The binder covered a patch of exposed strands on a Bacteroidota phosphoesterase, along with neighboring loops and part of a helix.

Target sequence: MKIGIISDTHNFLPDTAERYLKKCDEIWHAGDIGSLDLLNKIKNISFTRAVSGNIDGEIVRSEVNEFEFFKIKNIKILIIHIAGKIKVYNAKTRNLIRKNKPDILVCGHSHILKVANDEKFNLLYINPGAAGKVGFQREKTMIIFNIKKRIEDMQVIKLYK

Starting design, an 82-residue minibinder: GKKWKYHPDIFAYTLIDDENGTLTLNVEVSLYSEDDETEKPKYYYLNNVKEEDLKDIKELAEKIKKGDEEALEKLEKILEKQ

Co-folded model of the target and the binder:
């Protein structure tokens, strides 16, 4: 099962991102989608799990939750836009982690690509970076990987206009 | 005195840059403080890493986890060379 992870599109989906997302079985969007039109465009590419971010208005928020917790095979995933600092987290995220014991935490907000093991909470932390328009000094990225019995073949895709 | 304790975390991945036609092995190394959760981790991002160098980095990280303070100095020197 191939997963595409994007975040912080801010109402813009690069053609490069769309090309790779078309190859995915599921798309996970970690928030700051931008508009209902963009959310629907992404849903038309493949099965989409999306959460709201801090810039998303009421129309988008009526279609998605603030967080998503789900299971694929034996892997537990939590998606939440604002998670706080890795290994500390904010109170909401920390409570969700302790309650649900996710294997993977996916977040956005900071626009900073980061993948790291959190041995304190026993999870893989993933921020795919920002896919949408940002200042000229920032790389735009997304992440793809395969889920089998575990995560395999993780690749970071550099995005272009 | 208090011994310095860092917990190393290594994540290796393939970066795809289709516009330039490149595919590179990249590595992020994070050193987290075991003694002070408020201390910011040290982050190192290595582009276009060779398999041999990744093996060396992983070996040093295992020694650091076992309390080898000299392995930490060696690892930081490798990471700062880029």
């Amino acid at each position: 099962m191939k997963i595409g992870i994007i975040s912080d599109t801010h109402n813009f989906l690069p053609d490069t991102a769309e090309r790779y997302l078309k190859k995915c079985d599921e798309i996970w969007h970690a928030g700051d989608i931008g508009s209902l039109d963009l959310l629907n465009k992404i849903k038309n590419i493949s099965f989409t799990r999306a959460v709201s971010g801090n810039i998303d208005g009421e129309i988008v928020r009526s279609e998605v939750n603030e967080f998503e917790f789900f299971k694929i095979k034996n892997i537990k995933i939590l998606i939440i836009h604002i998670a706080g600092k890795i290994k500390v987290y904010n109170a909401k995220t920390r409570n969700l982690i302790r309650k649900n014991k996710p294997d993977i935490l996916v977040c956005g907000h900071s626009h900073i690509l980061k993948v790291a093991n959190d041995e304190k909470f026993n999870l893989l932390y993933i921020n795919p970076g920002a896919a949408g328009k940002v200042g000229f000094q920032r790389e735009k990225t997304m992440i793809i990987f395969n889920i089998k019995k575990r995560i395999e073949d993780m690749q970071v895709i550099k995005l272009y206009k | 005195g208090k011994k310095w304790k860092y917990h190393p975390d290594i994540f290796a991945y393939t970066l795809i840059d289709d516009e330039n036609g490149t595919l590179t092995l990249n590595v992020e190394v994070s050193l987290y403080s075991e003694d002070d959760e408020t201390e910011k981790p040290k982050y190192y991002y290595l582009n276009n890493v060779k398999e041999e160098d990744l093996k060396d980095i992983k070996e040093l990280a295992e020694k650091i986890k076992k309390g080898d303070e000299e392995a930490l100095e060696k690892l930081e020197k490798i990471l700062e060379k880029q």

All structures and binding changes described here were computational predictions, not experimental observations.

The binder's first strand paired with a target strand through backbone hydrogen bonds to target Val156 and Lys158. Each variant mutated the baseline, meaning the best binder design up to that point.

## Variant 1: Y43F

Binder Tyr43, on the third strand, only grazed target Lys114. Compared with the baseline, Y43F was predicted to bind about equally and was not kept. The phenylalanine made the same marginal contact, suggesting that the hydroxyl contributed little.

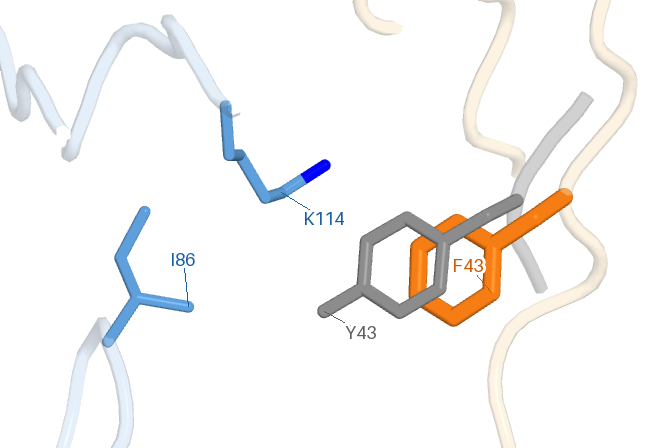
Y43F, with the old side chain in gray, the new one in orange, and target Ile86 and Lys114 in blue. Dashes in these pictures mark polar contacts in a single prediction; the discussion ignores those that don't recur across predictions.

## Variant 2: Y13E, E19M, Y32F

Binder Tyr13, Glu19 and Tyr32 rested against target Val156, Tyr160 and Lys87, respectively. When the mutations were modeled, the complex was strongly destabilized, with no reliable binding geometry. Placing a carboxylate against hydrophobic valine was a plausible cause, though it was not tested alone.

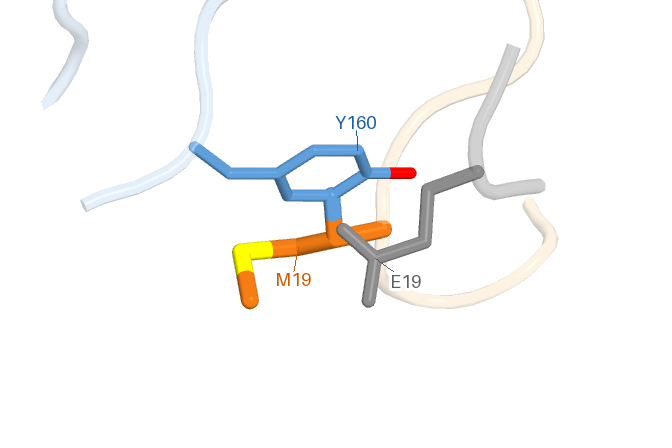
E19M beside target Tyr160.

## Variant 3: Y13P, D17E, S30V

Binder Tyr13 touched target Val156, while binder Asp17 formed a salt bridge with target Lys158 and a hydrogen bond to Tyr160. Binder Ser30 had no consistent partner. Predicted binding worsened sharply, and the binder could not be placed with confidence. Proline lacks an amide hydrogen and may have distorted the pairing strand.

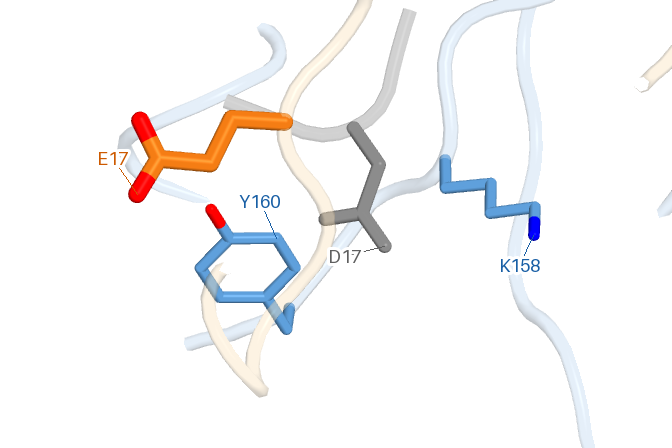
D17E near target Lys158 and Tyr160.

## Variant 4: F11I, D18Y, E19Q

Binder Phe11 sat on target Val115, Leu124 and Met154. In the binder's following loop, Asp18 engaged target Arg19 and Tyr20, and Glu19 met target Tyr160. This variant's computed binding was judged far worse, and its orientation was uncertain. Losing either the aromatic ring or the salt bridge to arginine could have contributed.

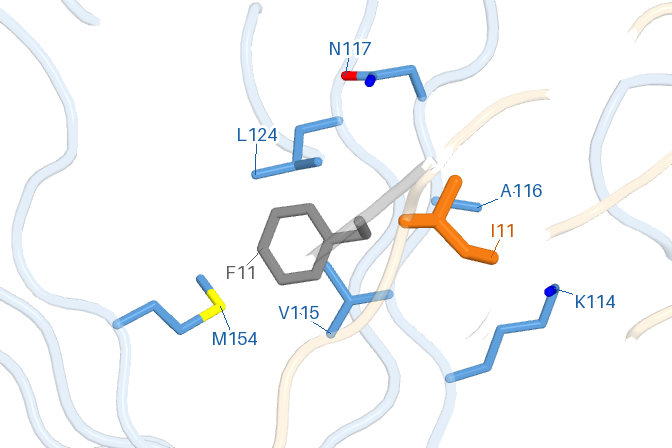
F11I superimposed on the earlier pose, near target Val115, Leu124 and Met154.

## Variant 5: N20L, E39N

Both positions lay in binder loops: Asn20 brushed target Tyr160, and Glu39 made no lasting contact. Modeling the pair greatly destabilized the complex and left no dependable pose. The original contacts did not explain this loss.

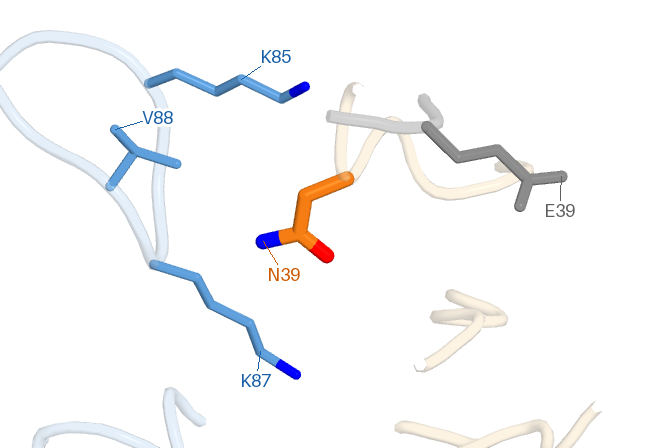
E39N overlaid on the earlier pose, with target Lys85, Lys87 and Val88.

## Variant 6: L15K, Y32L, Y43L

Binder Leu15 leaned on target Val156, binder Tyr32 lay against target Lys87, and binder Tyr43 just reached target Lys114. Predicted binding fell steeply, and no trustworthy arrangement emerged. A new charge beside valine and the removal of two rings may have eroded packing across the binder's sheet.

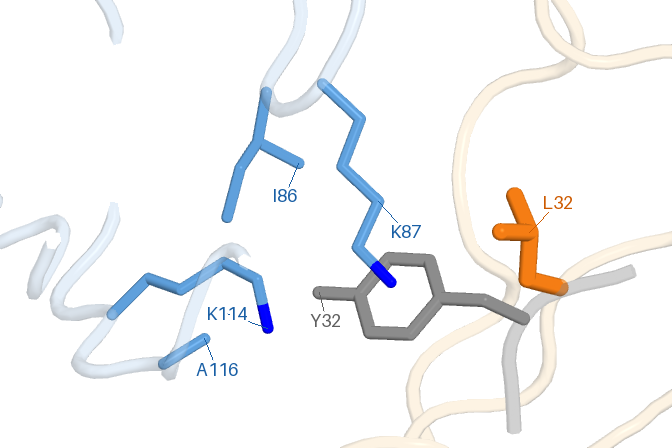
Y32L placed on the earlier pose, near target Ile86 and Lys87.

## Variant 7: L15F

Binder Leu15, on the pairing strand, contacted target Val156. The L15F variant was predicted to bind better and became the baseline. Phenylalanine retained that contact and reached target Lys158, while binder Thr14 gained packing against target Gln155. The larger ring probably covered more of the paired strand, including the lysine's nonpolar stem.

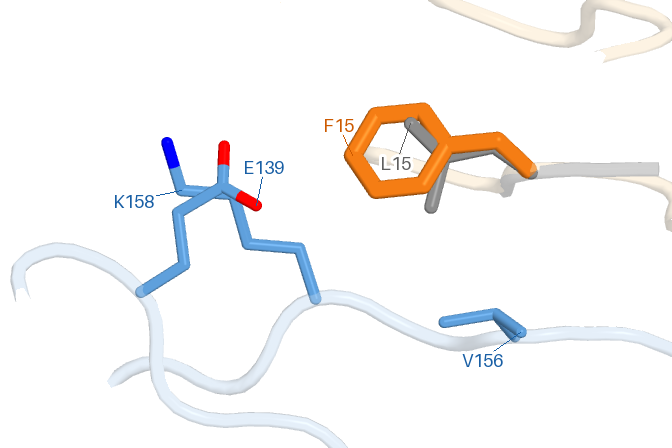
L15F with target Glu139, Val156 and Lys158.

## Variant 8: I16L, E19Y, N20D

Binder Ile16 made backbone bonds to target Val156 and Lys158 and packed against target Gln155 and Ile157. Binder Glu19 and, faintly, Asn20 touched target Tyr160. In the model, these mutations substantially destabilized the complex.

Binder Leu16 preserved the old contacts and added target Tyr20, binder Tyr19 still met target Tyr160, and binder Asp18 reached target Thr16. However, binder Asp20 had no stable partner, and binder Asp17 lost its packing against target Lys158. These shifts did not readily explain so large a decline.

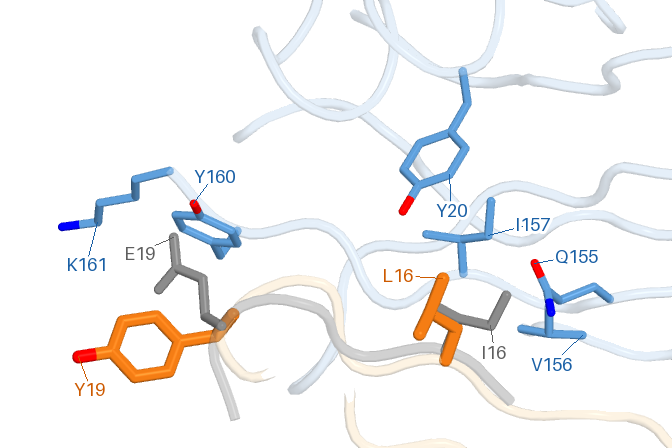
I16L and E19Y near target Tyr20, Ile157 and Tyr160.

## Variant 9: Y13M, I16F

Binder Tyr13 covered target Val156, and binder Ile16 lay against target Gln155 and Ile157. Computed binding became much weaker, without a credible docked structure. Phenylalanine may have been too bulky at position 16, although losing the ring at 13 could also have mattered.

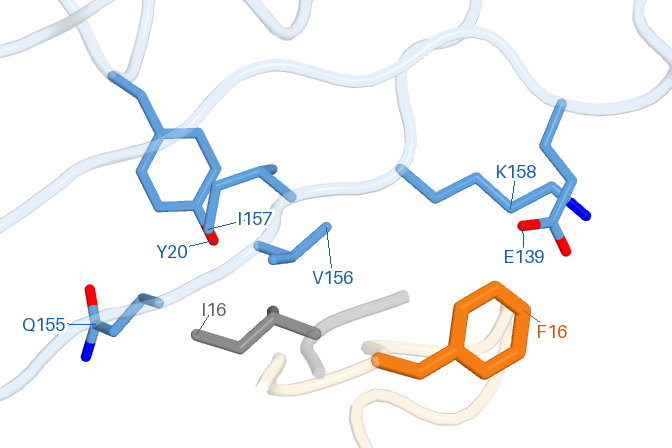
I16F superimposed on the earlier pose, with target Tyr20, Gln155 and Ile157.

## Variant 10: F11Y, D18E, K40E

In the baseline, binder Phe11 contacted target Val115 and Met154, binder Asp18 engaged target Arg19 and Tyr20, and binder Lys40 had no steady partner. The variant's predicted binding was judged better, and all three mutations were carried forward.

Binder Tyr11 added target Leu124 to its packing, binder Glu18 kept the aspartate's interactions, and binder Glu40 formed a salt bridge with target Lys85. Binder Tyr43 settled against target Lys114, while binder Glu28 exchanged its salt bridge to that lysine for a hydrogen bond to the backbone of target Val115. Charge reversal likely suited the target's lysine-bearing loop, but its contribution was not isolated.

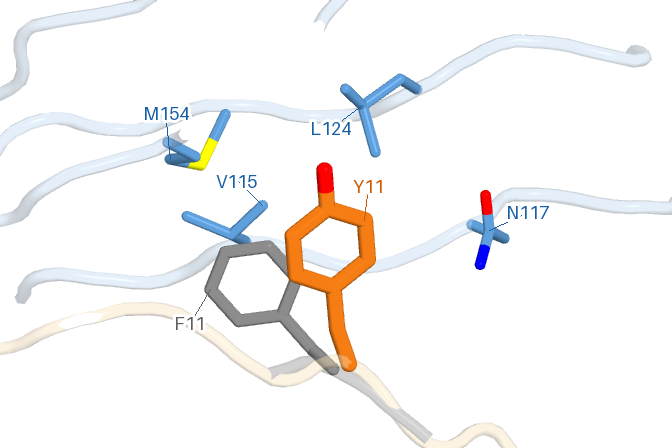
F11Y among target Val115, Asn117, Leu124 and Met154.

## Variant 11: I10A, S30E, E40W

Binder Ile10 grazed target Asn117, binder Ser30 now hydrogen-bonded to target Lys114, and binder Glu40 paired with target Lys85. When this set was modeled, the complex was severely destabilized and its geometry became uncertain. Removing the newly acquired salt bridge was one possible reason.

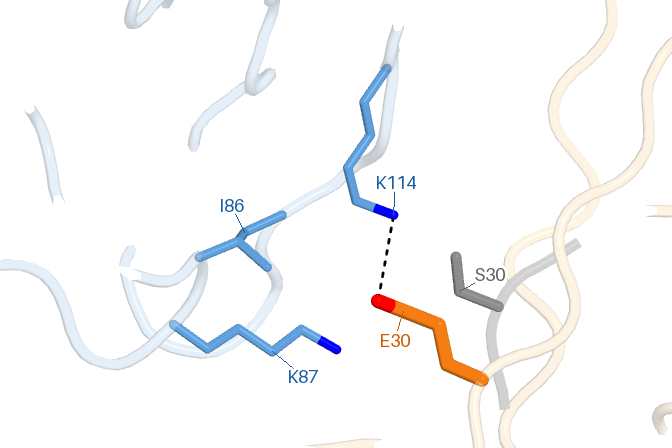
S30E near target Ile86, Lys87 and Lys114.

## Variant 12: S30M, E37P, Y43F

Binder Ser30 and Tyr43 both contacted target Lys114, and binder Glu37 formed a salt bridge with target Lys120. Predicted binding improved, making this variant the baseline.

Binder Met30 and Phe43 both packed against target Ile86 and Ala116, with the ring still touching target Lys114. Binder Pro37 gave up the salt bridge and only skimmed target Val88. Binder Glu28, Glu40 and Pro41 gained packing against target Val115, Lys85 and Ile86, respectively. A broader hydrophobic patch apparently outweighed the lost polar bonds. Y43F alone had been neutral in the starting design, so any benefit from it probably depended on its surroundings.

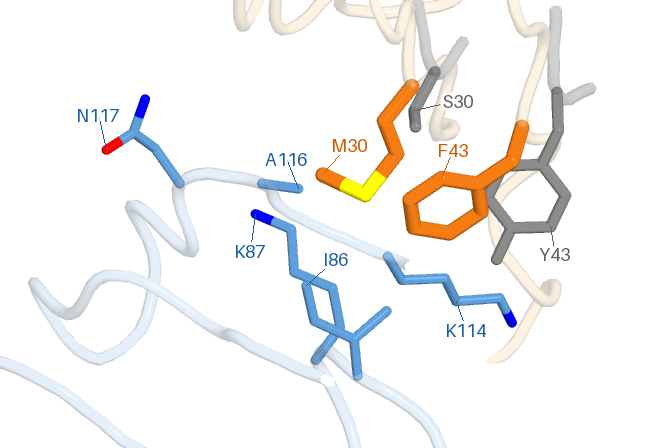
Y43F and S30M with target Ile86, Lys114 and Ala116.

## Variant 13: Y13F, E19R, Y45Q

Binder Tyr13 lay against target Met154 and Val156, and binder Glu19 against target Tyr160. Binder Tyr45 touched target Leu113 and hydrogen-bonded to its backbone. Against the baseline, computed binding was far poorer, with no reliable placement. Glutamine may have failed to fill the dual role at position 45, though the other mutations could not be excluded.

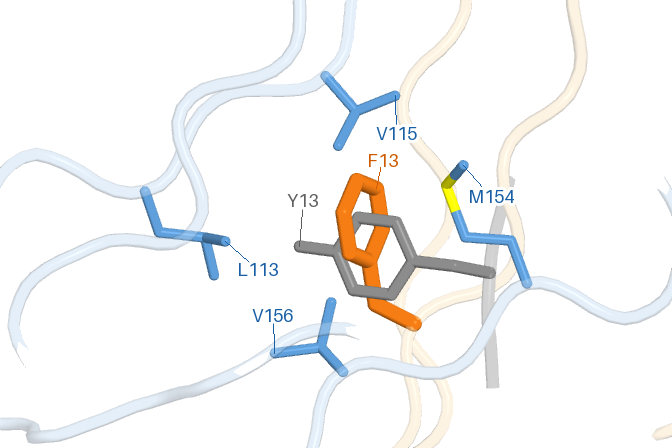
Y13F near target Leu113, Val115, Met154 and Val156.

## Variant 14: Y11P

Binder Tyr11 occupied the hydrophobic patch of target Val115, Leu124 and Met154. Modeling Y11P greatly destabilized the complex, and no convincing pose remained. Here a single mutation was responsible, probably because proline both removed the aromatic packing and disturbed the first strand.

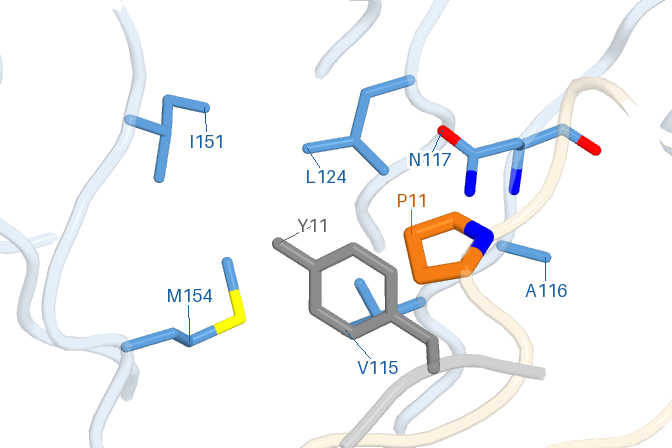
Y11P overlaid on the earlier pose, with target Val115, Leu124 and Met154.

## Variant 15: P8A, I16V

Binder Pro8 had no persistent target contact, whereas binder Ile16 packed against target Gln155 and Ile157 within the strand pairing. Binding was predicted to improve, and both mutations were kept.

Binder Ala8 remained unengaged, and Val16 retained the isoleucine's packing and backbone bonds. Binder Thr14 lost its packing against target Gln155. The contacts did not explain the gain, although replacing proline might have allowed a more regular strand.

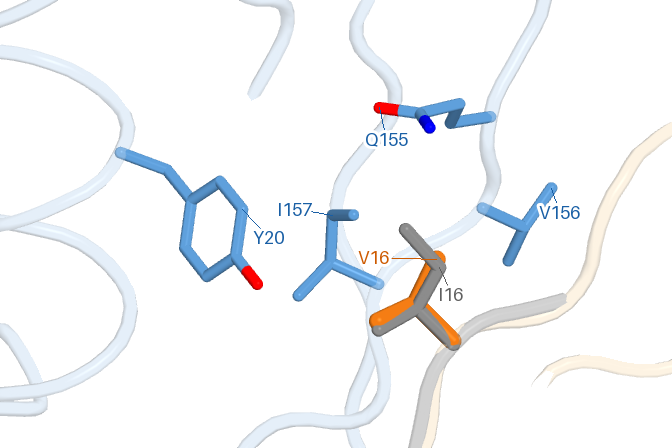
I16V beside target Tyr20, Gln155, Val156 and Ile157.

## Variant 16: H7K, E28I

Binder His7 scarcely reached target Glu119. Binder Glu28 rested on target Lys114 and Val115, hydrogen-bonding to the valine's backbone. The variant's predicted binding was judged roughly equivalent, so the baseline stood. Binder Lys7 formed a salt bridge with target Glu119, while binder Ile28 added packing against target Leu113 but lost the hydrogen bond. Gains and losses may have canceled.

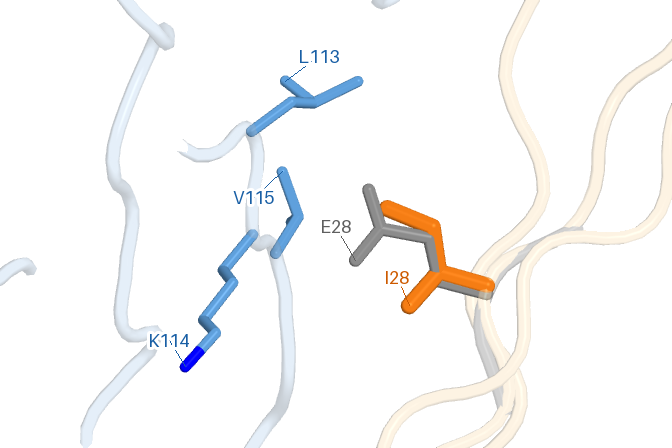
E28I with target Leu113, Lys114 and Val115.

## Variant 17: D9G, Y11R, T14I

Binder Asp9 hydrogen-bonded to target Asn117, binder Tyr11 covered the patch around target Leu124, and binder Thr14 made backbone bonds with target Met154 and Val156. The modeled complex was heavily destabilized and lacked a well-defined pose. Glycine could not supply the aspartate's side-chain bonds, and arginine probably suited the nonpolar patch poorly, but the effects were not separated.

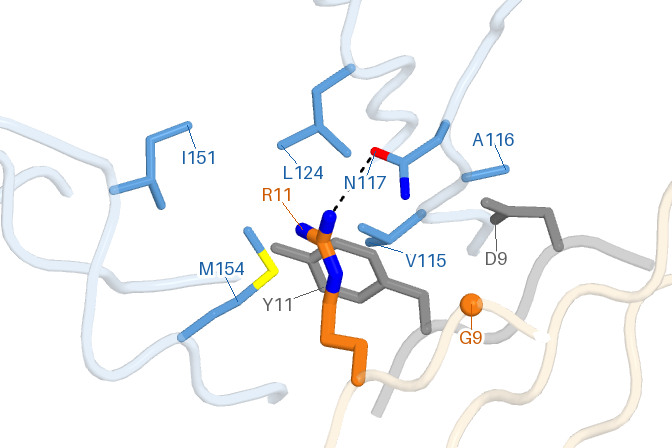
Y11R and D9G near target Val115, Asn117, Leu124 and Met154.

## The final design and the target's preferences

Variant 15 was the best overall, with a confidently modeled interface and far better predicted binding than the start. It carried P8A, F11Y, L15F, I16V, D18E, S30M, E37P, K40E and Y43F.

Final sequence: GKKWKYHADIYAYTFVDEENGTLTLNVEVMLYSEDDPTEEPKFYYLNNVKEEDLKDIKELAEKIKKGDEEALEKLEKILEKQ

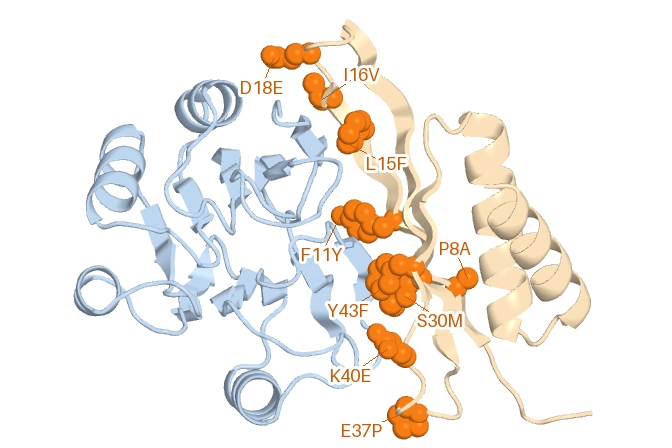
The final complex, with the target in pale blue, the binder in pale orange, and side chains that differ from the start as orange spheres.

The predictions favored an intact first strand, with binder positions 14 and 16 bonding to the backbone of target Met154, Val156 and Lys158. They favored aromatic rings at binder positions 11, 13 and 15 over the adjacent hydrophobic surface, and a compact, beta-branched residue at 16. Of the retained mutations, only L15F showed a predicted benefit alone.

The best models also placed nonpolar binder residues 30 and 43 against target Ile86 and Ala116, and kept binder Tyr45 on target Leu113. Around this core, acidic binder residues 17, 18 and 40 complemented target Lys158, Arg19 and Lys85, respectively, while binder Asp9 hydrogen-bonded to target Asn117.

The predictions disfavored proline at binder position 11. With less certainty, because the mutations came in groups, they also disfavored proline at 13, charges at 11, 13 or 15, leucine or phenylalanine at 16, and replacement of binder Glu19. Extra contacts did not always bring better predicted binding.